Client: The target is a DUF4168 domain-containing protein from Chlamydiia, possibly just one domain of it, and the binder is a nanobody.

Target sequence: MSDVGGVGGSQPEYSPEEIRGYKKDYEKGFDLFQRAFHAYNQPKVEEHKKEQLKKVMHEALNIMNETASIALKKDKLADEERLSNDYAAFVQNPTEENQKKVQSDLESLK

Starting nanobody: QVQLQESGGGLVQPGGSLRLSCAASGTTFSFHLVGWYRQAPGKERELVASISFLGSIDYAESVEGRFTISRDNVKNTLYLQMNSLKPEDTAMYYCRDAKTQSWGQGTQVTVSS

The two are predicted to dock like this:
Amino acid sequence: MSDVGGVGGSQPEYSPEEIRGYKKDYEKGFDLFQRAFHAYNQPKVEEHKKEQLKKVMHEALNIMNETASIALKKDKLADEERLSNDYAAFVQNPTEENQKKVQSDLESLK
Amino acid sequence: QVQLQESGGGLVQPGGSLRLSCAASGTTFSFHLVGWYRQAPGKERELVASISFLGSIDYAESVEGRFTISRDNVKNTLYLQMNSLKPEDTAMYYCRDAKTQSWGQGTQVTVSS
Repeated sequence: MSDVGGVGGSQPEYSPEEIRGYKKDYEKGFDLFQRAFHAYNQPKVEEHKKEQLKKVMHEALNIMNETASIALKKDKLADEERLSNDYAAFVQNPTEENQKKVQSDLESLK
Repeated sequence: QVQLQESGGGLVQPGGSLRLSCAASGTTFSFHLVGWYRQAPGKERELVASISFLGSIDYAESVEGRFTISRDNVKNTLYLQMNSLKPEDTAMYYCRDAKTQSWGQGTQVTVSS
């Protein structure tokens, strides 16, 4: 029997309760981001409100990014990274195309 | 260097109350899931309570309704309010920061008539 993985136990180990806590925080961040993104993109939103919503989206995404490696399965981590990149592009240049990319990323993470 | 320091343990009669504190240095609790574990002589270390950064809480069944976990992210401090203490709560209580995989040195709680 190969010794691969036998006593190499420096790996982080999280209890089920700890994993559940990270998942709940990720889910709250995701919900907050999604709701703020929808509000930001409504017609006739005041610029001061848009700035507030950007701050909310930034904070929500920080929560998601800080919890994703524990909260998400590995095949979802690339989707999470793409959301972060597409959000940054949307903030820099809020075209309809960039908005649709963020929305598509959100749908893939549901 | 991450360090967690518990305090607030002691000797108390059944039915009494204690409040434990855990102060962190070398890290912040921002985005961290933190909690309290305990270990009685001859037993394995067990979860007492955990609290996520956004306030999601998990309690062991044996303490639910009697203990309250809370955190102060500005003061970088974790708390455990223990009410209606029973002899079965006698243990060394440890602070845990899951993100950094860190443990405190523990604070003894003894519930004895």

Where is the site?

Consultant: Mostly on helices, spanning target residues E17 to K28 and N62 to E66, with nearby loop residues such as P12 to S15. It mixes many charges with nonpolar surface at Y22 and I63. Numbering is sequential along each chain, without an antibody scheme. All structures and binding effects here are computed estimates, untested by experiment.

Client: Taking the starting nanobody as the reference, the best design so far, what does F53W/K99R do?

Consultant: Predicted affinity is about the same. In CDR2, W53 keeps the backbone hydrogen bond to target D25 and adds contact with I63 and E66, while binder F31 loses its hold on that patch, so one ring may simply replace another. In CDR3, R99 binds target E66 as lysine does. The reference stays.

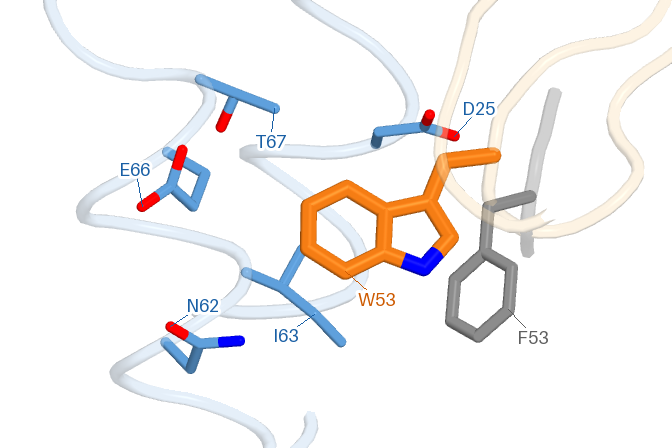
F53W near target D25, I63 and E66, with the old side chain gray, the new one orange and target residues blue. Dashes in these pictures mark polar contacts in a single prediction; the text counts only contacts that most of the models share.

Client: And S56L, in CDR2?

Consultant: The modelled interface deteriorates sharply, with no reliable placement of the nanobody. Serine lies against target K24 and hydrogen-bonds to K28. Leucine lacks the hydroxyl and adds bulk, probably a poor fit between those lysines.

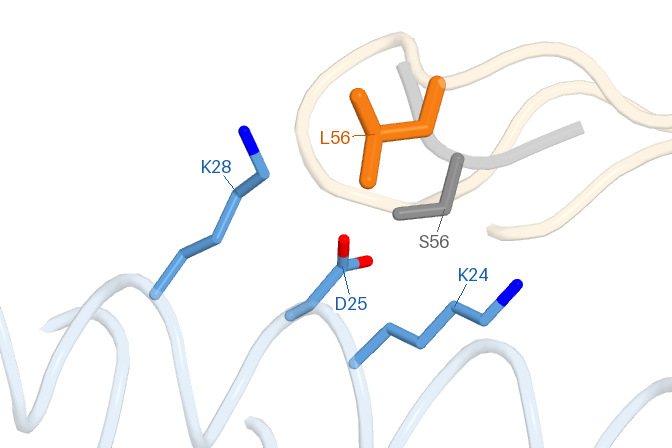
S56L with target K24, D25 and K28.

Client: What about F31I/K99L?

Consultant: Predicted affinity is much lower, and no convincing pose emerges. The pair removes the CDR1 ring resting on target N62, I63 and E66, along with the lysine's salt bridge to E66. Either loss could matter.

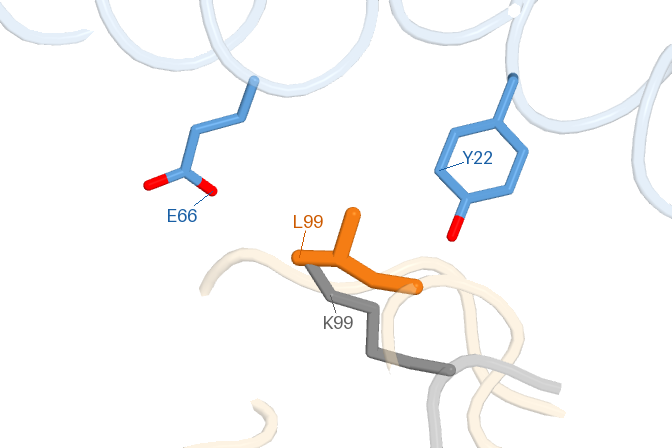
K99L with target Y22 and E66.

Client: How does L33I in CDR1 compare?

Consultant: The modelled interface is essentially as good, and the reference stands. Isoleucine covers the same target residues, E18, G21 and Y22, and losing the backbone hydrogen bond to Y22 seems to cost little.

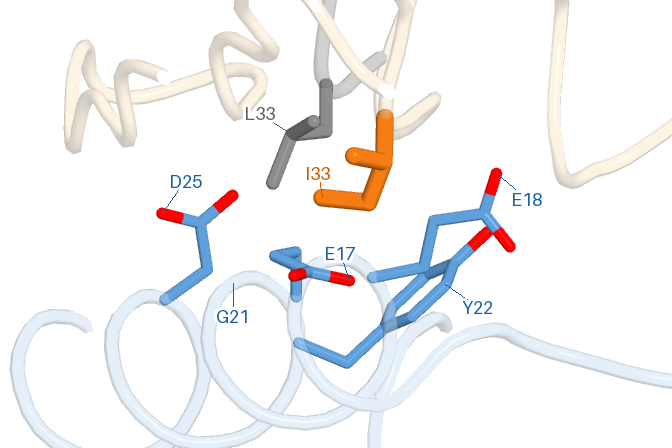
L33I with target E18, G21 and Y22.

Client: What happens with S52L/F53W/D58R, all in CDR2?

Consultant: The modelled interface deteriorates badly, leaving no dependable pose. S52L removes a hydrogen bond to target D25, and D58R turns a salt bridge with target R20 into a likely repulsion. Since W53 is tolerated alongside R99, those two are the likelier causes.

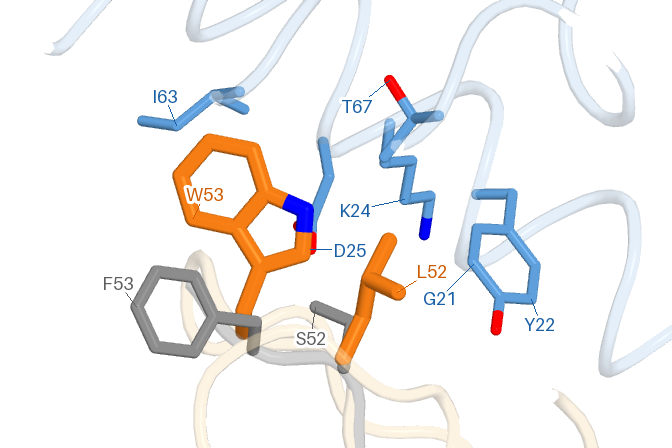
F53W and S52L laid onto the reference pose, with target G21, D25 and I63.

Client: And L33H?

Consultant: Predicted affinity is higher, making this the reference. Histidine keeps contact with target E18 and Y22, including the backbone bond, and adds a hydrogen bond to E17, as does binder S50. Binder F53 meets Y22 and I63 while F31 loses its contacts. A polar ring plausibly suits this acidic stretch better than leucine or isoleucine.

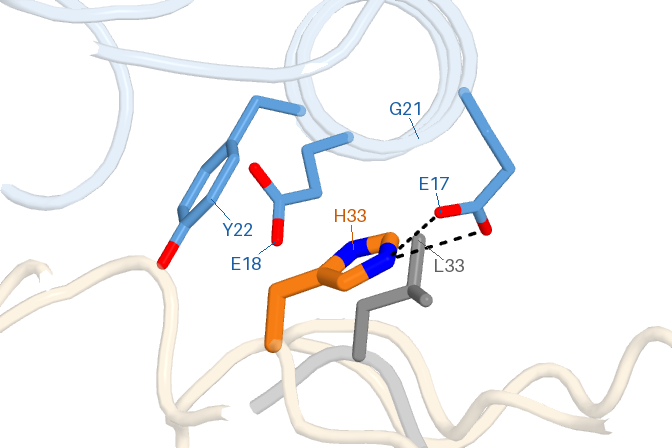
L33H with target E17, E18 and Y22.

Client: What does S30K/D58E/K99R give?

Consultant: The modelled interface improves, and all three mutations carry forward. E58 makes a salt bridge to target R20 that D58 lacks in the L33H design, perhaps through longer reach, though it remains near the like-charged E17. R99 keeps the salt bridge to target E66 and adds a hydrogen bond to its backbone. In CDR1, position 30 has no stable contact before or after. The credit cannot be divided.

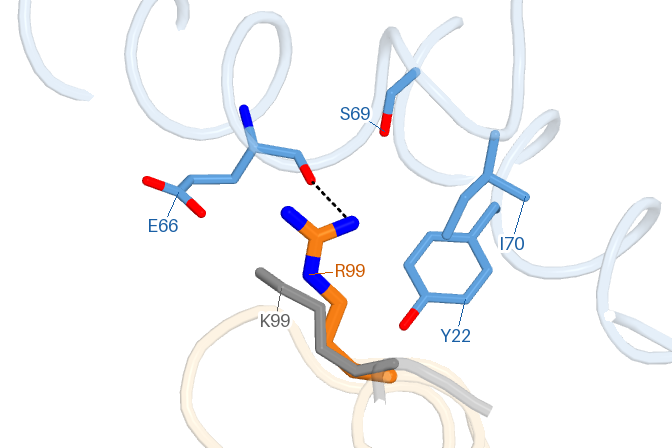
K99R with target Y22, E66 and S69.

Client: How about F53A/L54N/S56E in CDR2?

Consultant: Predicted affinity is far lower. Both backbone bonds to target D25 survive, and E56 even forms salt bridges with K24 and K28. But N54 loses leucine's contact with K28 and I63, and A53 lacks the ring. The new charge pairs apparently cannot make up for the lost nonpolar surface.

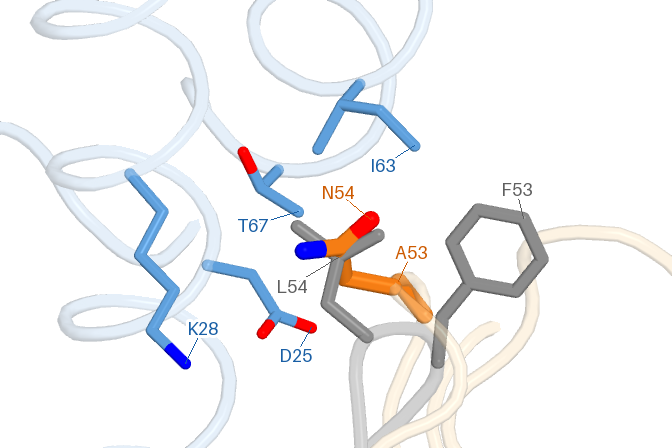
L54N and F53A with target D25, K28 and I63.

Client: And S56P?

Consultant: The modelled interface deteriorates greatly. Proline gives up the hydrogen bond to target K28 and makes no lasting contact, while binder H33 loses some contact with E17. Proline may also distort the loop. Together with S56L, this suggests a need for serine's small, polar side chain.

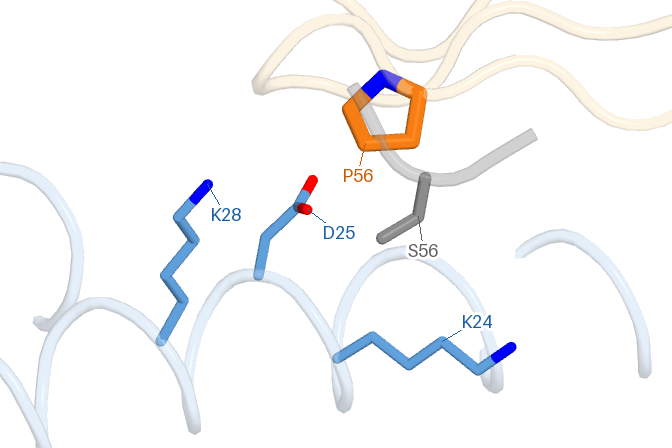
S56P with target K24, D25 and K28.

Client: What comes of R96K/R99G, in CDR3?

Consultant: Predicted affinity is higher, so this becomes the reference. K96 keeps the salt bridge to target E18 and also nestles against it. G99 abandons E66 and only grazes Y22, while hydrogen bonding to target E17 passes from binder H33 and S50 to framework Y37. The contacts don't fully explain the gain, but the E66 salt bridge is dispensable here.

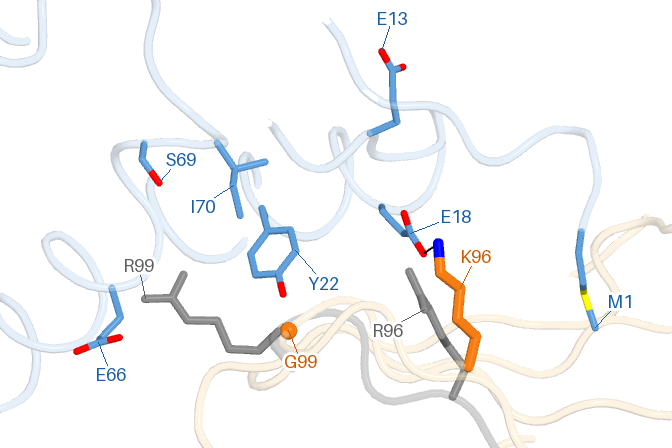
R99G and R96K with target E18, Y22 and E66.

Client: What about L54E/S56L/A98G?

Consultant: The modelled interface deteriorates severely, with no trustworthy pose. S56L is already damaging alone. In addition, E54 would put a negative charge beside target D25, and G98 removes the CDR3 methyl group that touches Y14 and E18.

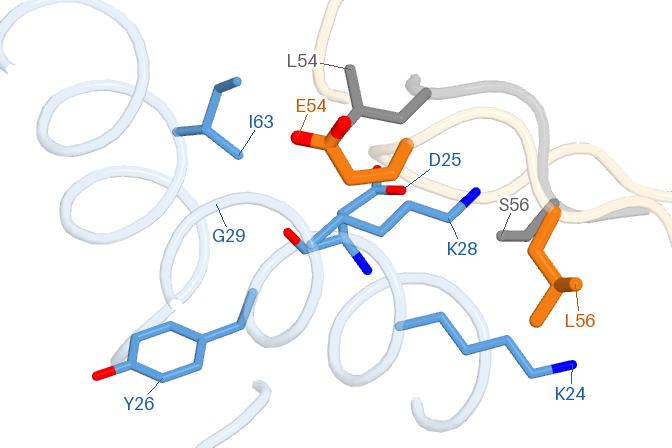
L54E and S56L laid onto the reference pose, with target K24, D25 and K28.

Client: And F31K/G99L?

Consultant: Predicted affinity is much lower. K31 finds a salt bridge with target E59 but gives up the ring's contact with N62, I63 and E66, which the reference has. L99 only brushes Y14 and Y22, and binder H33 loses its backbone bond to Y22. Either mutation could be responsible.

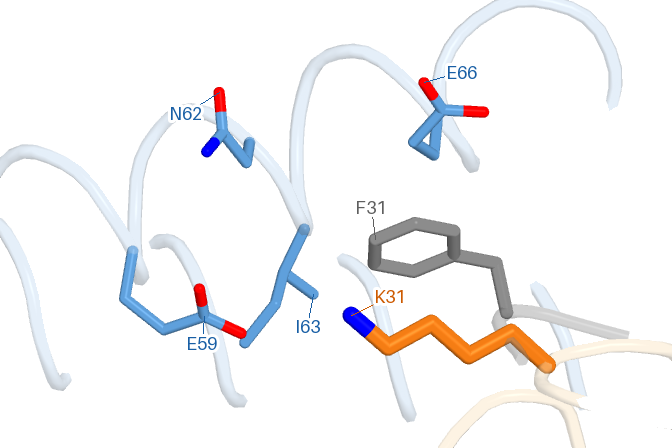
F31K with target E59, N62, I63 and E66.

Client: How does F31Y fare?

Consultant: Predicted affinity hardly changes, so F31 stays. Tyrosine preserves the contacts with target N62, I63 and E66 and adds a hydrogen bond to E59. That bond brings no evident benefit, perhaps because water satisfies the glutamate equally well.

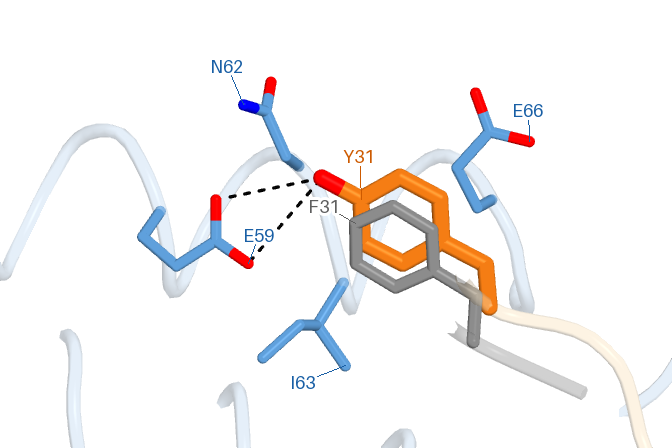
F31Y with target E59, N62, I63 and E66.

Client: What does F31R/L54K/K96R do?

Consultant: The modelled interface deteriorates drastically, and the nanobody has no settled position. Charges replace both nonpolar side chains touching target I63, and K54 would sit near the like-charged K28. Arginine at 96 pairs with target E18 in earlier designs, making it the weaker suspect.

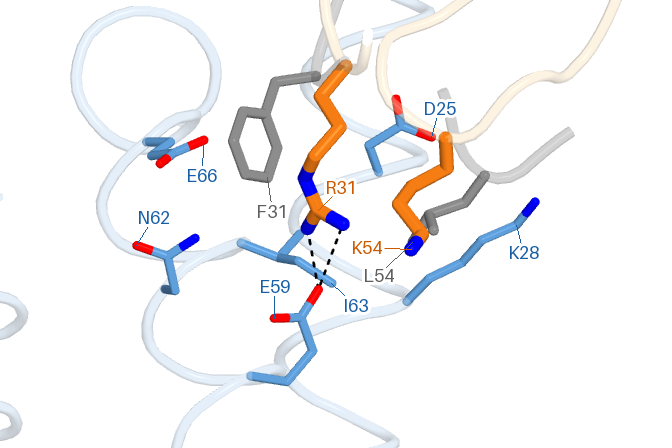
L54K and F31R with target D25, K28 and I63.

Client: And S52Y/L54G/Q101S?

Consultant: Predicted affinity is far lower, without a credible pose. Tyrosine may crowd the spot where serine meets target G21 and D25, and glycine removes leucine's side-chain contacts. In CDR3, serine may be too short to reach target P12 and the E13 backbone as glutamine does.

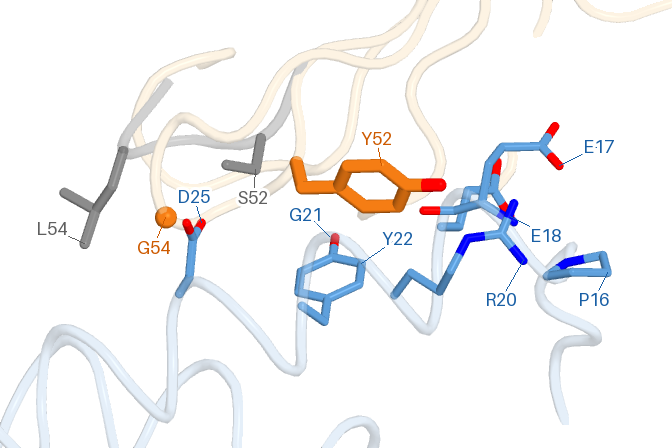
L54G and S52Y laid onto the reference pose, with target G21, Y22 and D25.

Client: What about L54Y/A98G?

Consultant: The modelled interface deteriorates markedly. Y54 keeps leucine's contacts with target D25, K28 and I63, but binder F31 loses its own, and G98 scarcely reaches Y14 and E18. The larger ring may displace F31, though the missing methyl could matter too.

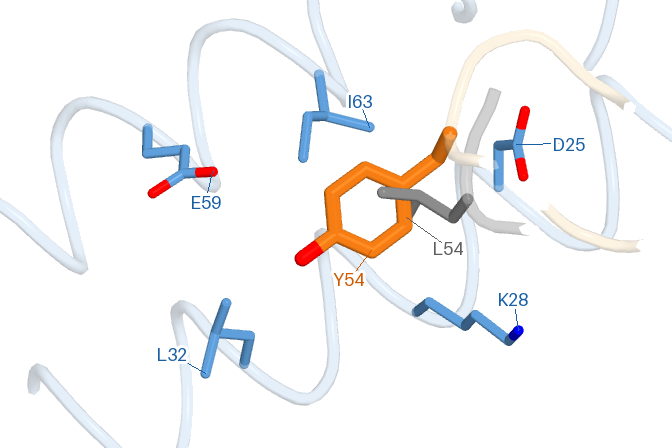
L54Y with target D25, K28 and I63.

Client: And L54F/E58D?

Consultant: Predicted affinity is much lower, and the pose is unresolved. Phenylalanine may be too bulky for leucine's place by target K28 and I63, while aspartate shortens the reach to R20. D58 is compatible with earlier poses, which casts more suspicion on F54.

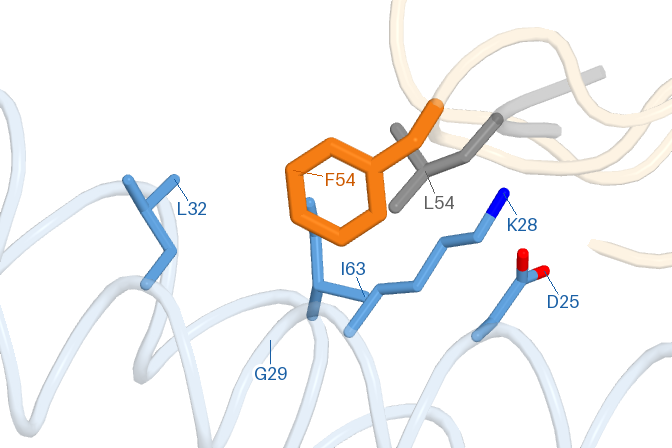
L54F with target D25, K28 and I63.

Client: Which design is best overall?

Consultant: The one carrying S30K/L33H/D58E/R96K/K99G relative to the start. Its predicted affinity is far higher than the starting nanobody's, and its interface is modelled with confidence.

Final nanobody: QVQLQESGGGLVQPGGSLRLSCAASGTTFKFHHVGWYRQAPGKERELVASISFLGSIEYAESVEGRFTISRDNVKNTLYLQMNSLKPEDTAMYYCKDAGTQSWGQGTQVTVSS

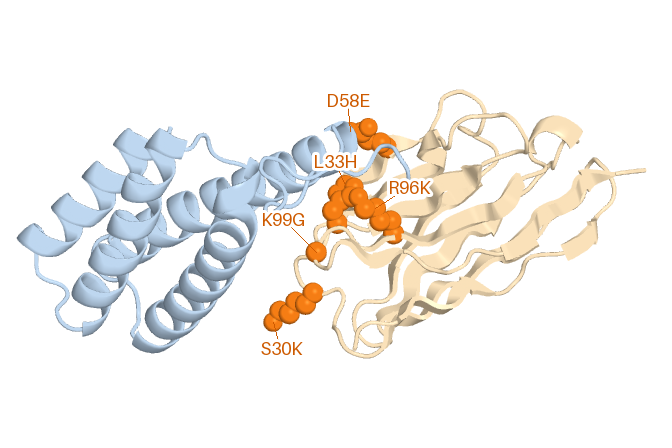
The whole final complex, target pale blue and binder pale orange, with side chains that differ from the start as orange spheres.

Client: What does this target want from a binder?

Consultant: The predictions favor a CDR2 that fits closely around target D25, with hydrogen bonds from binder S52 and the backbone at 53 and 54, leucine at 54 against K28 and I63, and a small hydroxyl at 56. They favor histidine at 33 beside target E18 and Y22, and accept phenylalanine or tyrosine at 31. The best design also pairs binder E58 with target R20 and binder K96 with target E18, while Y37, A98 and Q101 meet E17, Y14 and P12 respectively. Position 99 needs no charge there.

They argue most directly against leucine or proline at 56. Replacing L54, enlarging S52, putting a charge at 31 or trimming A98 also looks risky, although each appears only alongside other mutations. Extra salt bridges do not rescue the variants that give up close nonpolar contact.